# Mutating a nanobody against a plant UBC core domain

The target is a UBC core domain-containing protein from Viridiplantae.

Target sequence: MKWKCHIPGKQATDWEGGFYPLTMEFSEDYPTKPPKCKFPAGFFHPNIYPSGTVCLSILNEDEGWRPSITIKQLLLGIQELLDTPNPGSPAQSDAFVLFTQQKAEYVKKVKRQAASYPPPS

Starting nanobody, numbered sequentially along its chain: QVQLVESGGGLVQAGGSLRLSCAASGASSRIYMMTWFRQAPGKEREFVAAVKWSSGTTTYLPSVKGRFTISRDNAKNTVYLQMSSLKPEDTAVYYCGGHFRDYSDPDYYRHYWGQGTQVTVSS

The two are predicted to dock like this:
Amino acid sequence: MKWKCHIPGKQATDWEGGFYPLTMEFSEDYPTKPPKCKFPAGFFHPNIYPSGTVCLSILNEDEGWRPSITIKQLLLGIQELLDTPNPGSPAQSDAFVLFTQQKAEYVKKVKRQAASYPPPS
Amino acid sequence: QVQLVESGGGLVQAGGSLRLSCAASGASSRIYMMTWFRQAPGKEREFVAAVKWSSGTTTYLPSVKGRFTISRDNAKNTVYLQMSSLKPEDTAVYYCGGHFRDYSDPDYYRHYWGQGTQVTVSS
Repeated sequence: MKWKCHIPGKQATDWEGGFYPLTMEFSEDYPTKPPKCKFPAGFFHPNIYPSGTVCLSILNEDEGWRPSITIKQLLLGIQELLDTPNPGSPAQSDAFVLFTQQKAEYVKKVKRQAASYPPPS
Repeated sequence: QVQLVESGGGLVQAGGSLRLSCAASGASSRIYMMTWFRQAPGKEREFVAAVKWSSGTTTYLPSVKGRFTISRDNAKNTVYLQMSSLKPEDTAVYYCGGHFRDYSDPDYYRHYWGQGTQVTVSS
């Protein structure tokens, strides 16, 4: 079962103004296992794999996933992740290098990406 | 199930060298990226180096660039961290981390940590 939704960029952050598509795929083992959450392939973020798969502890059954975590909590956690990357879990090297070593270039790419995902008119 | 096992830590004098190793084992060995992190007492875990498995592309923490070299042995599923010109501030537990692609679902990744190896640099 797949759910299609959007994660709005949090207000007063470099992600603001973007409306980022997300798919959530629920297996037959849900809620024992977390859903697979994906942004579009190539999505720019230190904790998003090149395939778009979100790397977040509450989405990992071996780390912070609990069956009691609600879908609302997942979506809020993913929104928070956008502006608060986890430096302990690099999922793509390009975004991670910029985030940790070239912050001005990182911010430019985040804002450029936000502009490419406008809310529907 | 992937397991990461670090080795090569120890006590070394300032200016010295150590080579850390991390061997990956398990049912799926489709390595996407291997990393080294470190954690000193009372500090948060800090990124040290990463290597993308297919391309060999490397990334380093600026304070270790030129002193540390990450490398890989594809045949052994092993990542190395060659540390030279070691300083007392390099003292930490060094953790191997790894991101693995599922061969049956290429969009799915799993992340694993090793248990760590202690590096102590005395003055």

All structures here are predicted, and the binding outcomes are computed from them rather than measured.

## Trial 1

Q: What is the binding outcome of Y32M with Y112D?

A: Predicted binding is greatly impaired, so the starting design remains the parent. Its CDR1 Tyr32 rests on target Pro50, while its CDR3 Tyr112 grazes target Asp62. The variant cannot be placed reliably, and neither mutation can be blamed alone.

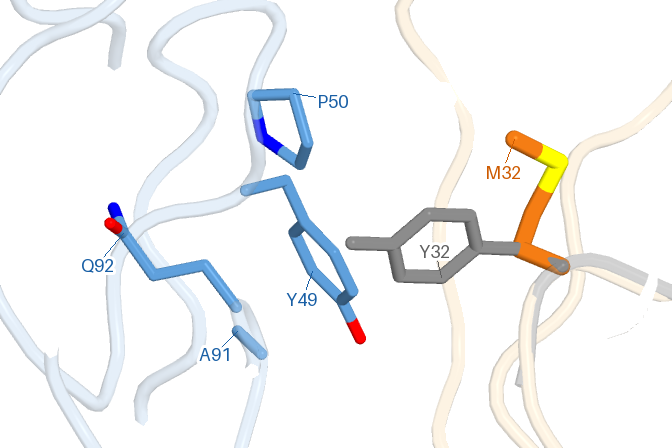
Y32M laid onto the parent's pose, with the old side chain gray, the new one orange, and target Tyr49, Pro50 and Ala91 blue. These views use one predicted model apiece and draw its polar contacts as dashes; the description keeps to bonds found in a majority of the models.

## Trial 2

Q: After D105A, D107I and Y109N, does binding go down?

A: Yes, it is predicted to fall sharply, with no dependable pose. In the parent's CDR3, Asp105 and Asp107 form salt bridges with target strand residues Lys36 and Lys38, and Tyr109 lies against target Tyr49. Losing both charges and the ring together plausibly unseats the loop.

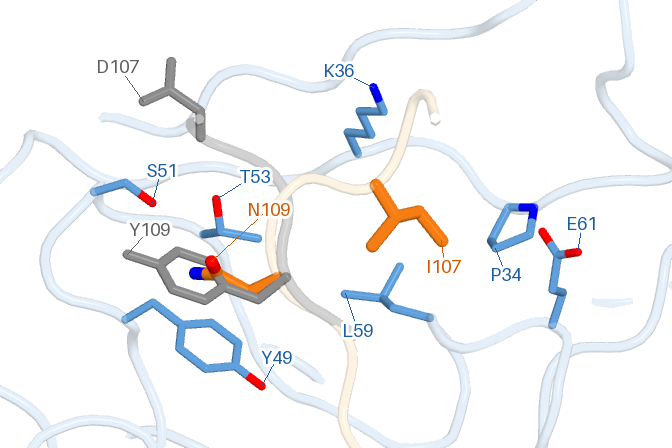
D107I and Y109N laid onto the parent's pose, near target Lys36, Tyr49 and Thr53.

## Trial 3

Q: How would binding shift with Y32H, K52Q and S54D?

A: It is predicted to strengthen, and this variant becomes the parent. Binder His32 keeps the packing against target Pro50, adds Tyr49, and hydrogen-bonds to the Ala91 backbone. In CDR2, Gln52 hydrogen-bonds to target Ser93, which lysine only brushed, while Asp54 makes no lasting contact. The new hydrogen bonds may explain the gain, although contacts also shift elsewhere and no mutation is isolated.

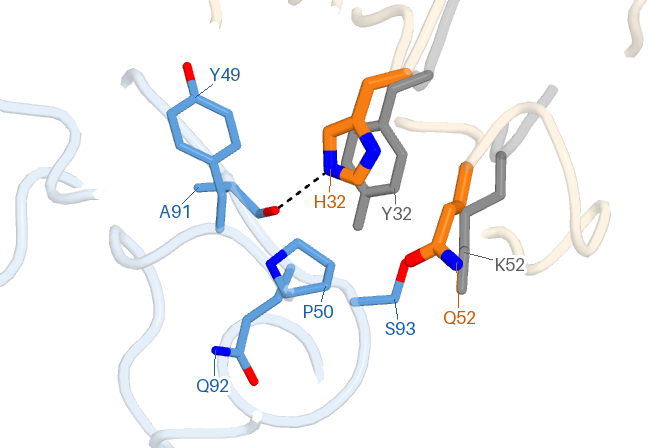
Y32H and K52Q with target Tyr49, Pro50, Ala91 and Ser93.

## Trial 4

Q: What outcome follows Y109L with R110D?

A: Modelled binding is far weaker, and no trustworthy pose emerges. The parent's Tyr109 packs against target Tyr49 and Thr53, and its Arg110 pairs with target Asp62. Leucine removes the aromatic face, while aspartate may turn attraction into repulsion.

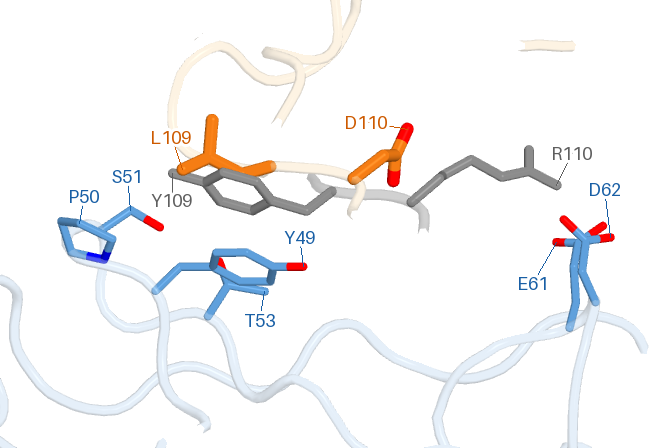
Y109L and R110D with target Tyr49, Thr53 and Asp62.

## Trial 5

Q: Does binding drop after H99T, Y109N and R110K?

A: Yes, steeply in the prediction, leaving the pose uncertain. In the parent, CDR3 His99 hydrogen-bonds to target Tyr49 and the Pro90 backbone, and packs against Tyr49 and Ser89. Threonine may be too short to span them, but the binder also loses its Tyr109 ring and reshapes its charge at 110.

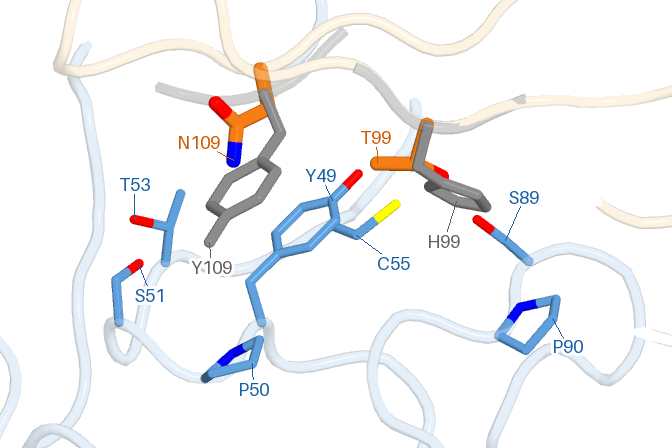
H99T and Y109N laid onto the parent's pose, near target Tyr49, Ser89 and Pro90.

## Trial 6

Q: How would binding shift with H99Y alone?

A: It is expected to weaken greatly, with no reliable placement. Binder His99 therefore matters in its own right. The bulkier tyrosine probably cannot reproduce histidine's hydrogen-bond geometry between target Tyr49 and Pro90.

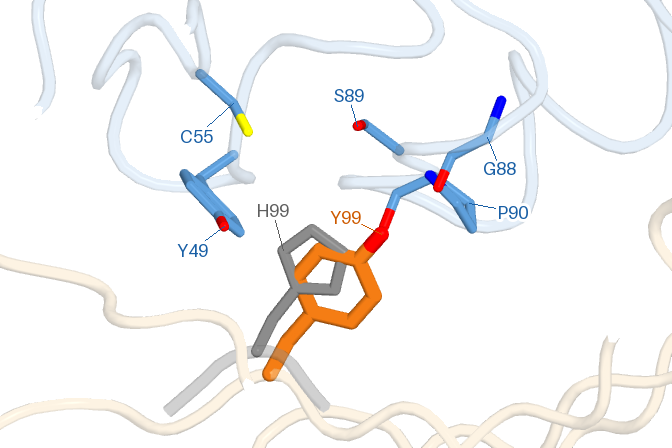
H99Y with target Tyr49, Ser89 and Pro90.

## Trial 7

Q: What do Q52T, T59F and Y109S do to binding?

A: They severely impair predicted binding. In the parent, Gln52 bonds to target Ser93, CDR2 Thr59 meets target helix residues Phe96 and Val97, and Tyr109 leans on target Tyr49. Shortened reach, crowding or lost packing could each contribute, but the variant's pose is unresolved.

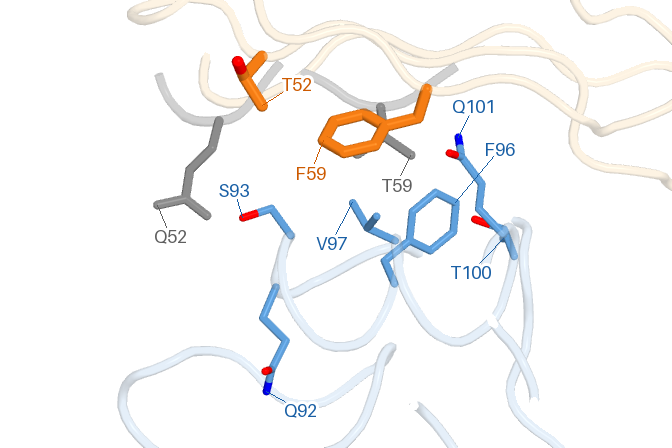
T59F and Q52T with target Ser93, Phe96 and Val97.

## Trial 8

Q: After D107N, does binding go down?

A: Yes, predicted binding falls. Binder Asn107 keeps the backbone hydrogen bond to target Thr53 and adds one to Ser51, but loses the Lys38 salt bridge and the packing against Lys36 and Lys38. Because asparagine is close to aspartate in size, the missing charge is the likely cause.

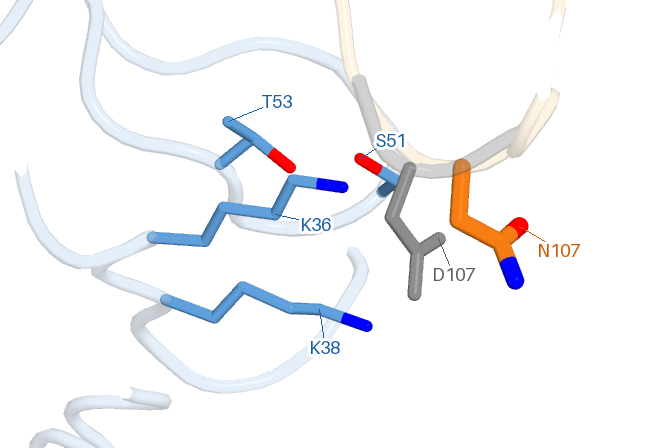
D107N with target Lys36, Lys38, Ser51 and Thr53.

## Trial 9

Q: How would binding respond to H32E, H99Y and Y109K?

A: It would weaken greatly in the model, which finds no convincing pose. All three parent residues touch target Tyr49. H99Y is already very damaging alone, so we learn little about the two new charges.

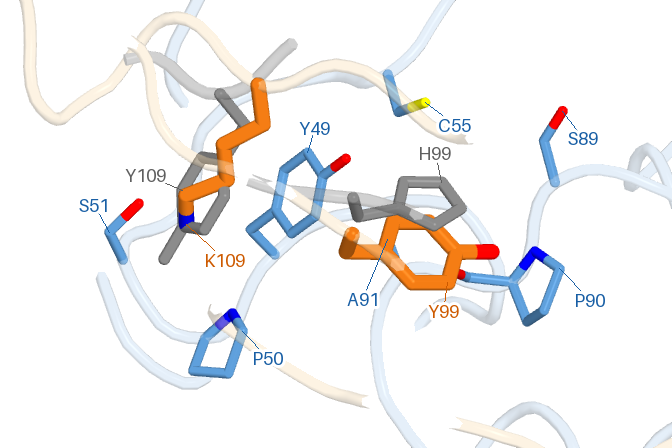
H99Y and Y109K with target Tyr49, Pro50 and Pro90.

## Trial 10

Q: What is the binding outcome of Y108R?

A: Predicted binding is about unchanged, and the parent stays. CDR3 Tyr108 only skims target Glu61. Arginine forms a salt bridge there but also approaches target Lys33, so attraction and repulsion may cancel.

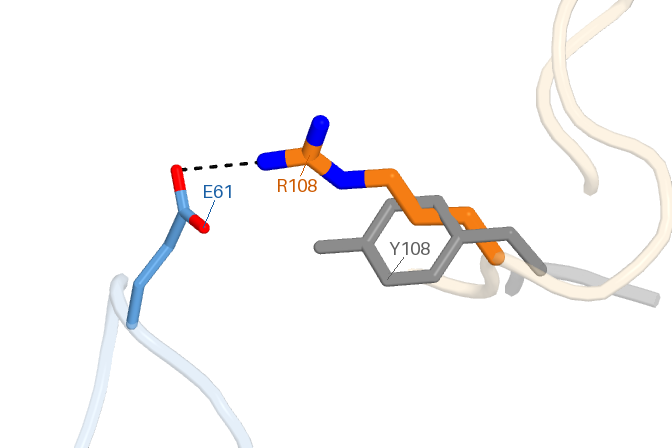
Y108R with target Glu61.

## Trial 11

Q: Does binding decline after D107W?

A: Yes, it is predicted to decline. Binder Trp107 packs against target Ser51 and retains the backbone bond to Thr53, but gives up Lys36 and Lys38. As with asparagine, a new neutral contact apparently cannot replace the salt bridge.

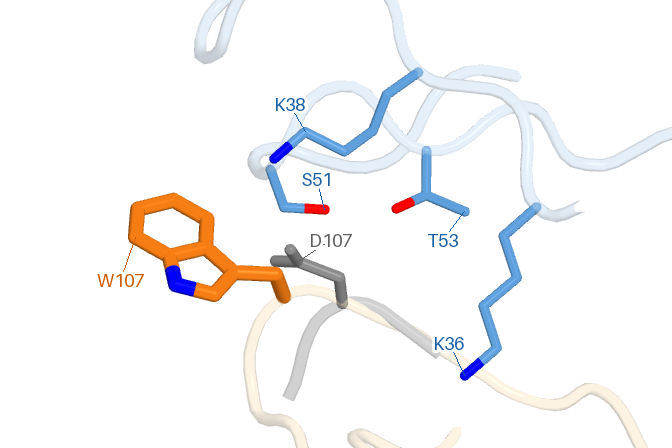
D107W with target Lys36, Lys38 and Ser51.

## Trial 12

Q: How would binding shift if the binder took on T35R?

A: It is expected to weaken. In CDR1, arginine keeps threonine's contact with target Pro90 and adds a hydrogen bond to the Gly88 backbone. Other contacts appear too, but packing against target Pro87, Gln92 and Val97 is lost, suggesting that the long side chain disturbs its neighbours' fit.

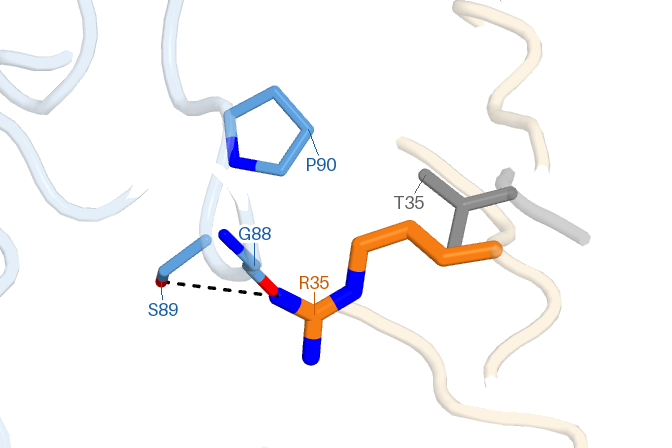
T35R with target Gly88, Ser89 and Pro90.

## Trial 13

Q: What outcome follows M33T with Y109H?

A: Computed binding is much poorer, without a credible pose. The parent's CDR1 Met33 lies against target Pro90 and Gln92, and its Tyr109 against target Tyr49 and Thr53. Both replacements are smaller and may leave gaps, though their effects cannot be separated.

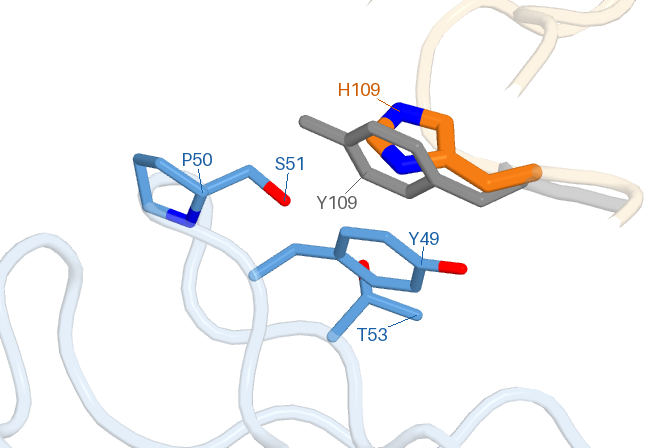
Y109H with target Tyr49 and Thr53.

## Trial 14

Q: After T57Q and H111K, does binding go down?

A: No, predicted binding goes up instead, making this the parent. CDR2 Gln57 packs against target Ser93, as threonine did. In CDR3, His111 simply rested on target Ser89, whereas lysine hydrogen-bonds to it, packs against Cys55 and forms a salt bridge with Glu63. That charge pairing is an appealing explanation, but the mutations arrive together, and binder Gln52 and Lys65 also gain hydrogen bonds.

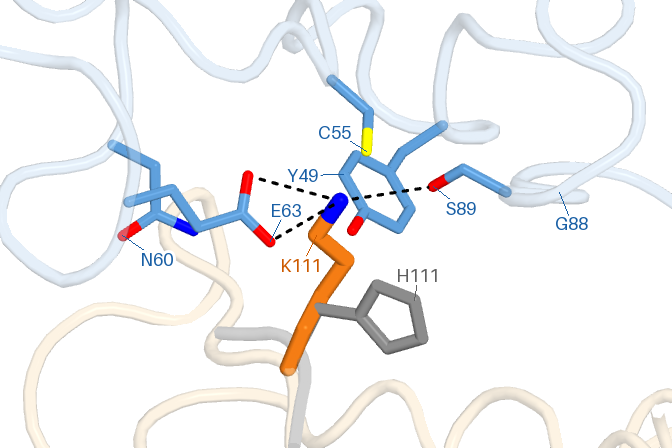
H111K with target Cys55, Glu63 and Ser89.

## Trial 15

Q: How would binding shift with T59R and Y108R?

A: It is predicted to weaken greatly. Binder Arg59 keeps threonine's contact with target Val97 but loses Phe96, and binder Gln52 and Gln57 loosen their hold on target Ser93. Arg108 finds no stable partner. Since Y108R was neutral in the previous parent, suspicion falls on the bulky charge at 59.

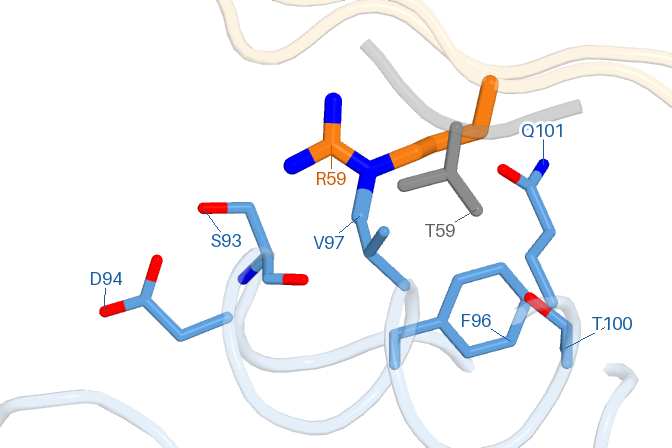
T59R with target Ser93, Phe96 and Val97.

## Trial 16

Q: What is the binding outcome of Y108D?

A: Predicted binding improves, and the mutation joins the parent. Binder Tyr108 grazed target Glu61, and aspartate merely grazes target Lys36, so direct contacts do not explain the gain. Longer-range attraction to the target's lysines is one possibility.

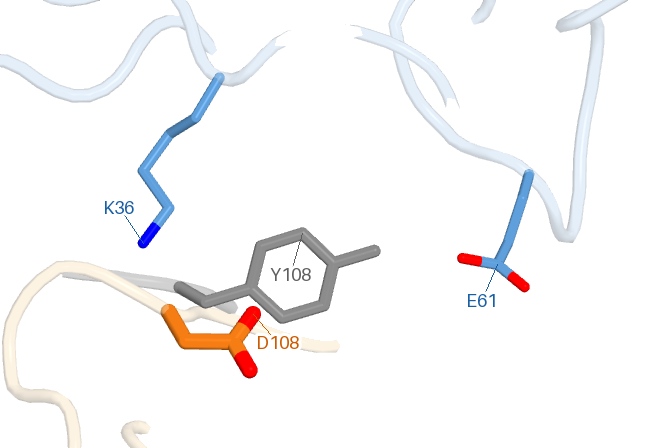
Y108D with target Lys36 and Glu61.

## Trial 17

Q: Does binding fall after M33G, A50T and P106L?

A: Yes, modelled binding falls a long way. Binder Gly33 loses methionine's packing against target Pro90 and Gln92. CDR2 Thr50 trades a faint touch on target Pro90 for packing against Phe96, and CDR3 Leu106 loses proline's light contact with target Ser51. Binder Gln52 and His99 also lose bonds to the target backbone, suggesting a wider disturbance.

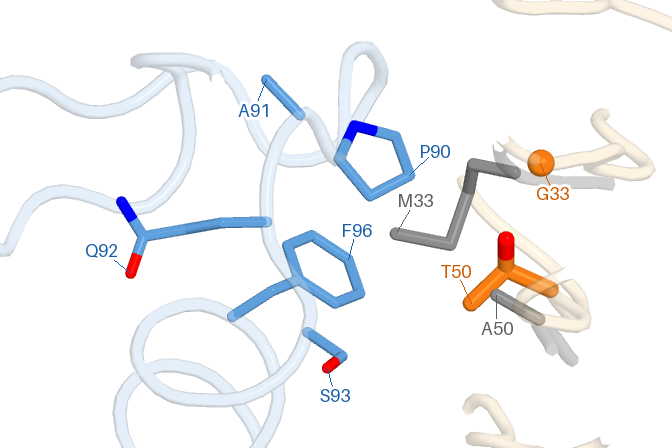
M33G and A50T with target Pro90, Gln92 and Phe96.

## What this target wants

The best design comes from trial 16. It carries Y32H, K52Q, S54D, T57Q, Y108D and H111K, and is predicted to bind far better than the start.

Final sequence: QVQLVESGGGLVQAGGSLRLSCAASGASSRIHMMTWFRQAPGKEREFVAAVQWDSGQTTYLPSVKGRFTISRDNAKNTVYLQMSSLKPEDTAVYYCGGHFRDYSDPDDYRKYWGQGTQVTVSS

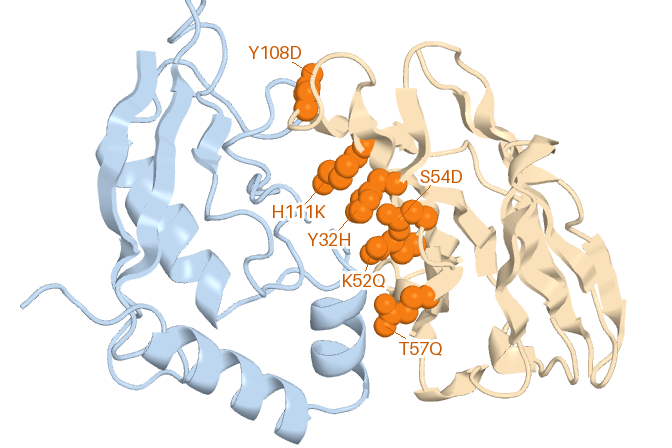
The final complex, with the target pale blue, the binder pale orange and side chains that differ from the start as orange spheres.

The predictions favor rings around target Tyr49, supplied by binder His32, His99 and Tyr109. The evidence is clearest for His99. Every variant lacking Tyr109 fares badly, but each carries other mutations too.

They also favor matched charges along CDR3: Asp105 and Asp107 facing target Lys36 and Lys38, Asp108 nearby, and Arg110 and Lys111 facing target Asp62 and Glu63. Along target Pro90 to Val97, the preferred binder offers packing from Met33, compact threonines at 35 and 59, and glutamines at 52 and 57, supported by framework Phe37 and Phe47.

The predictions argue against neutralising binder Asp107, putting tyrosine at 99, or placing arginine at 35 and probably at 59. An added contact can still leave a design worse off when existing ones are lost.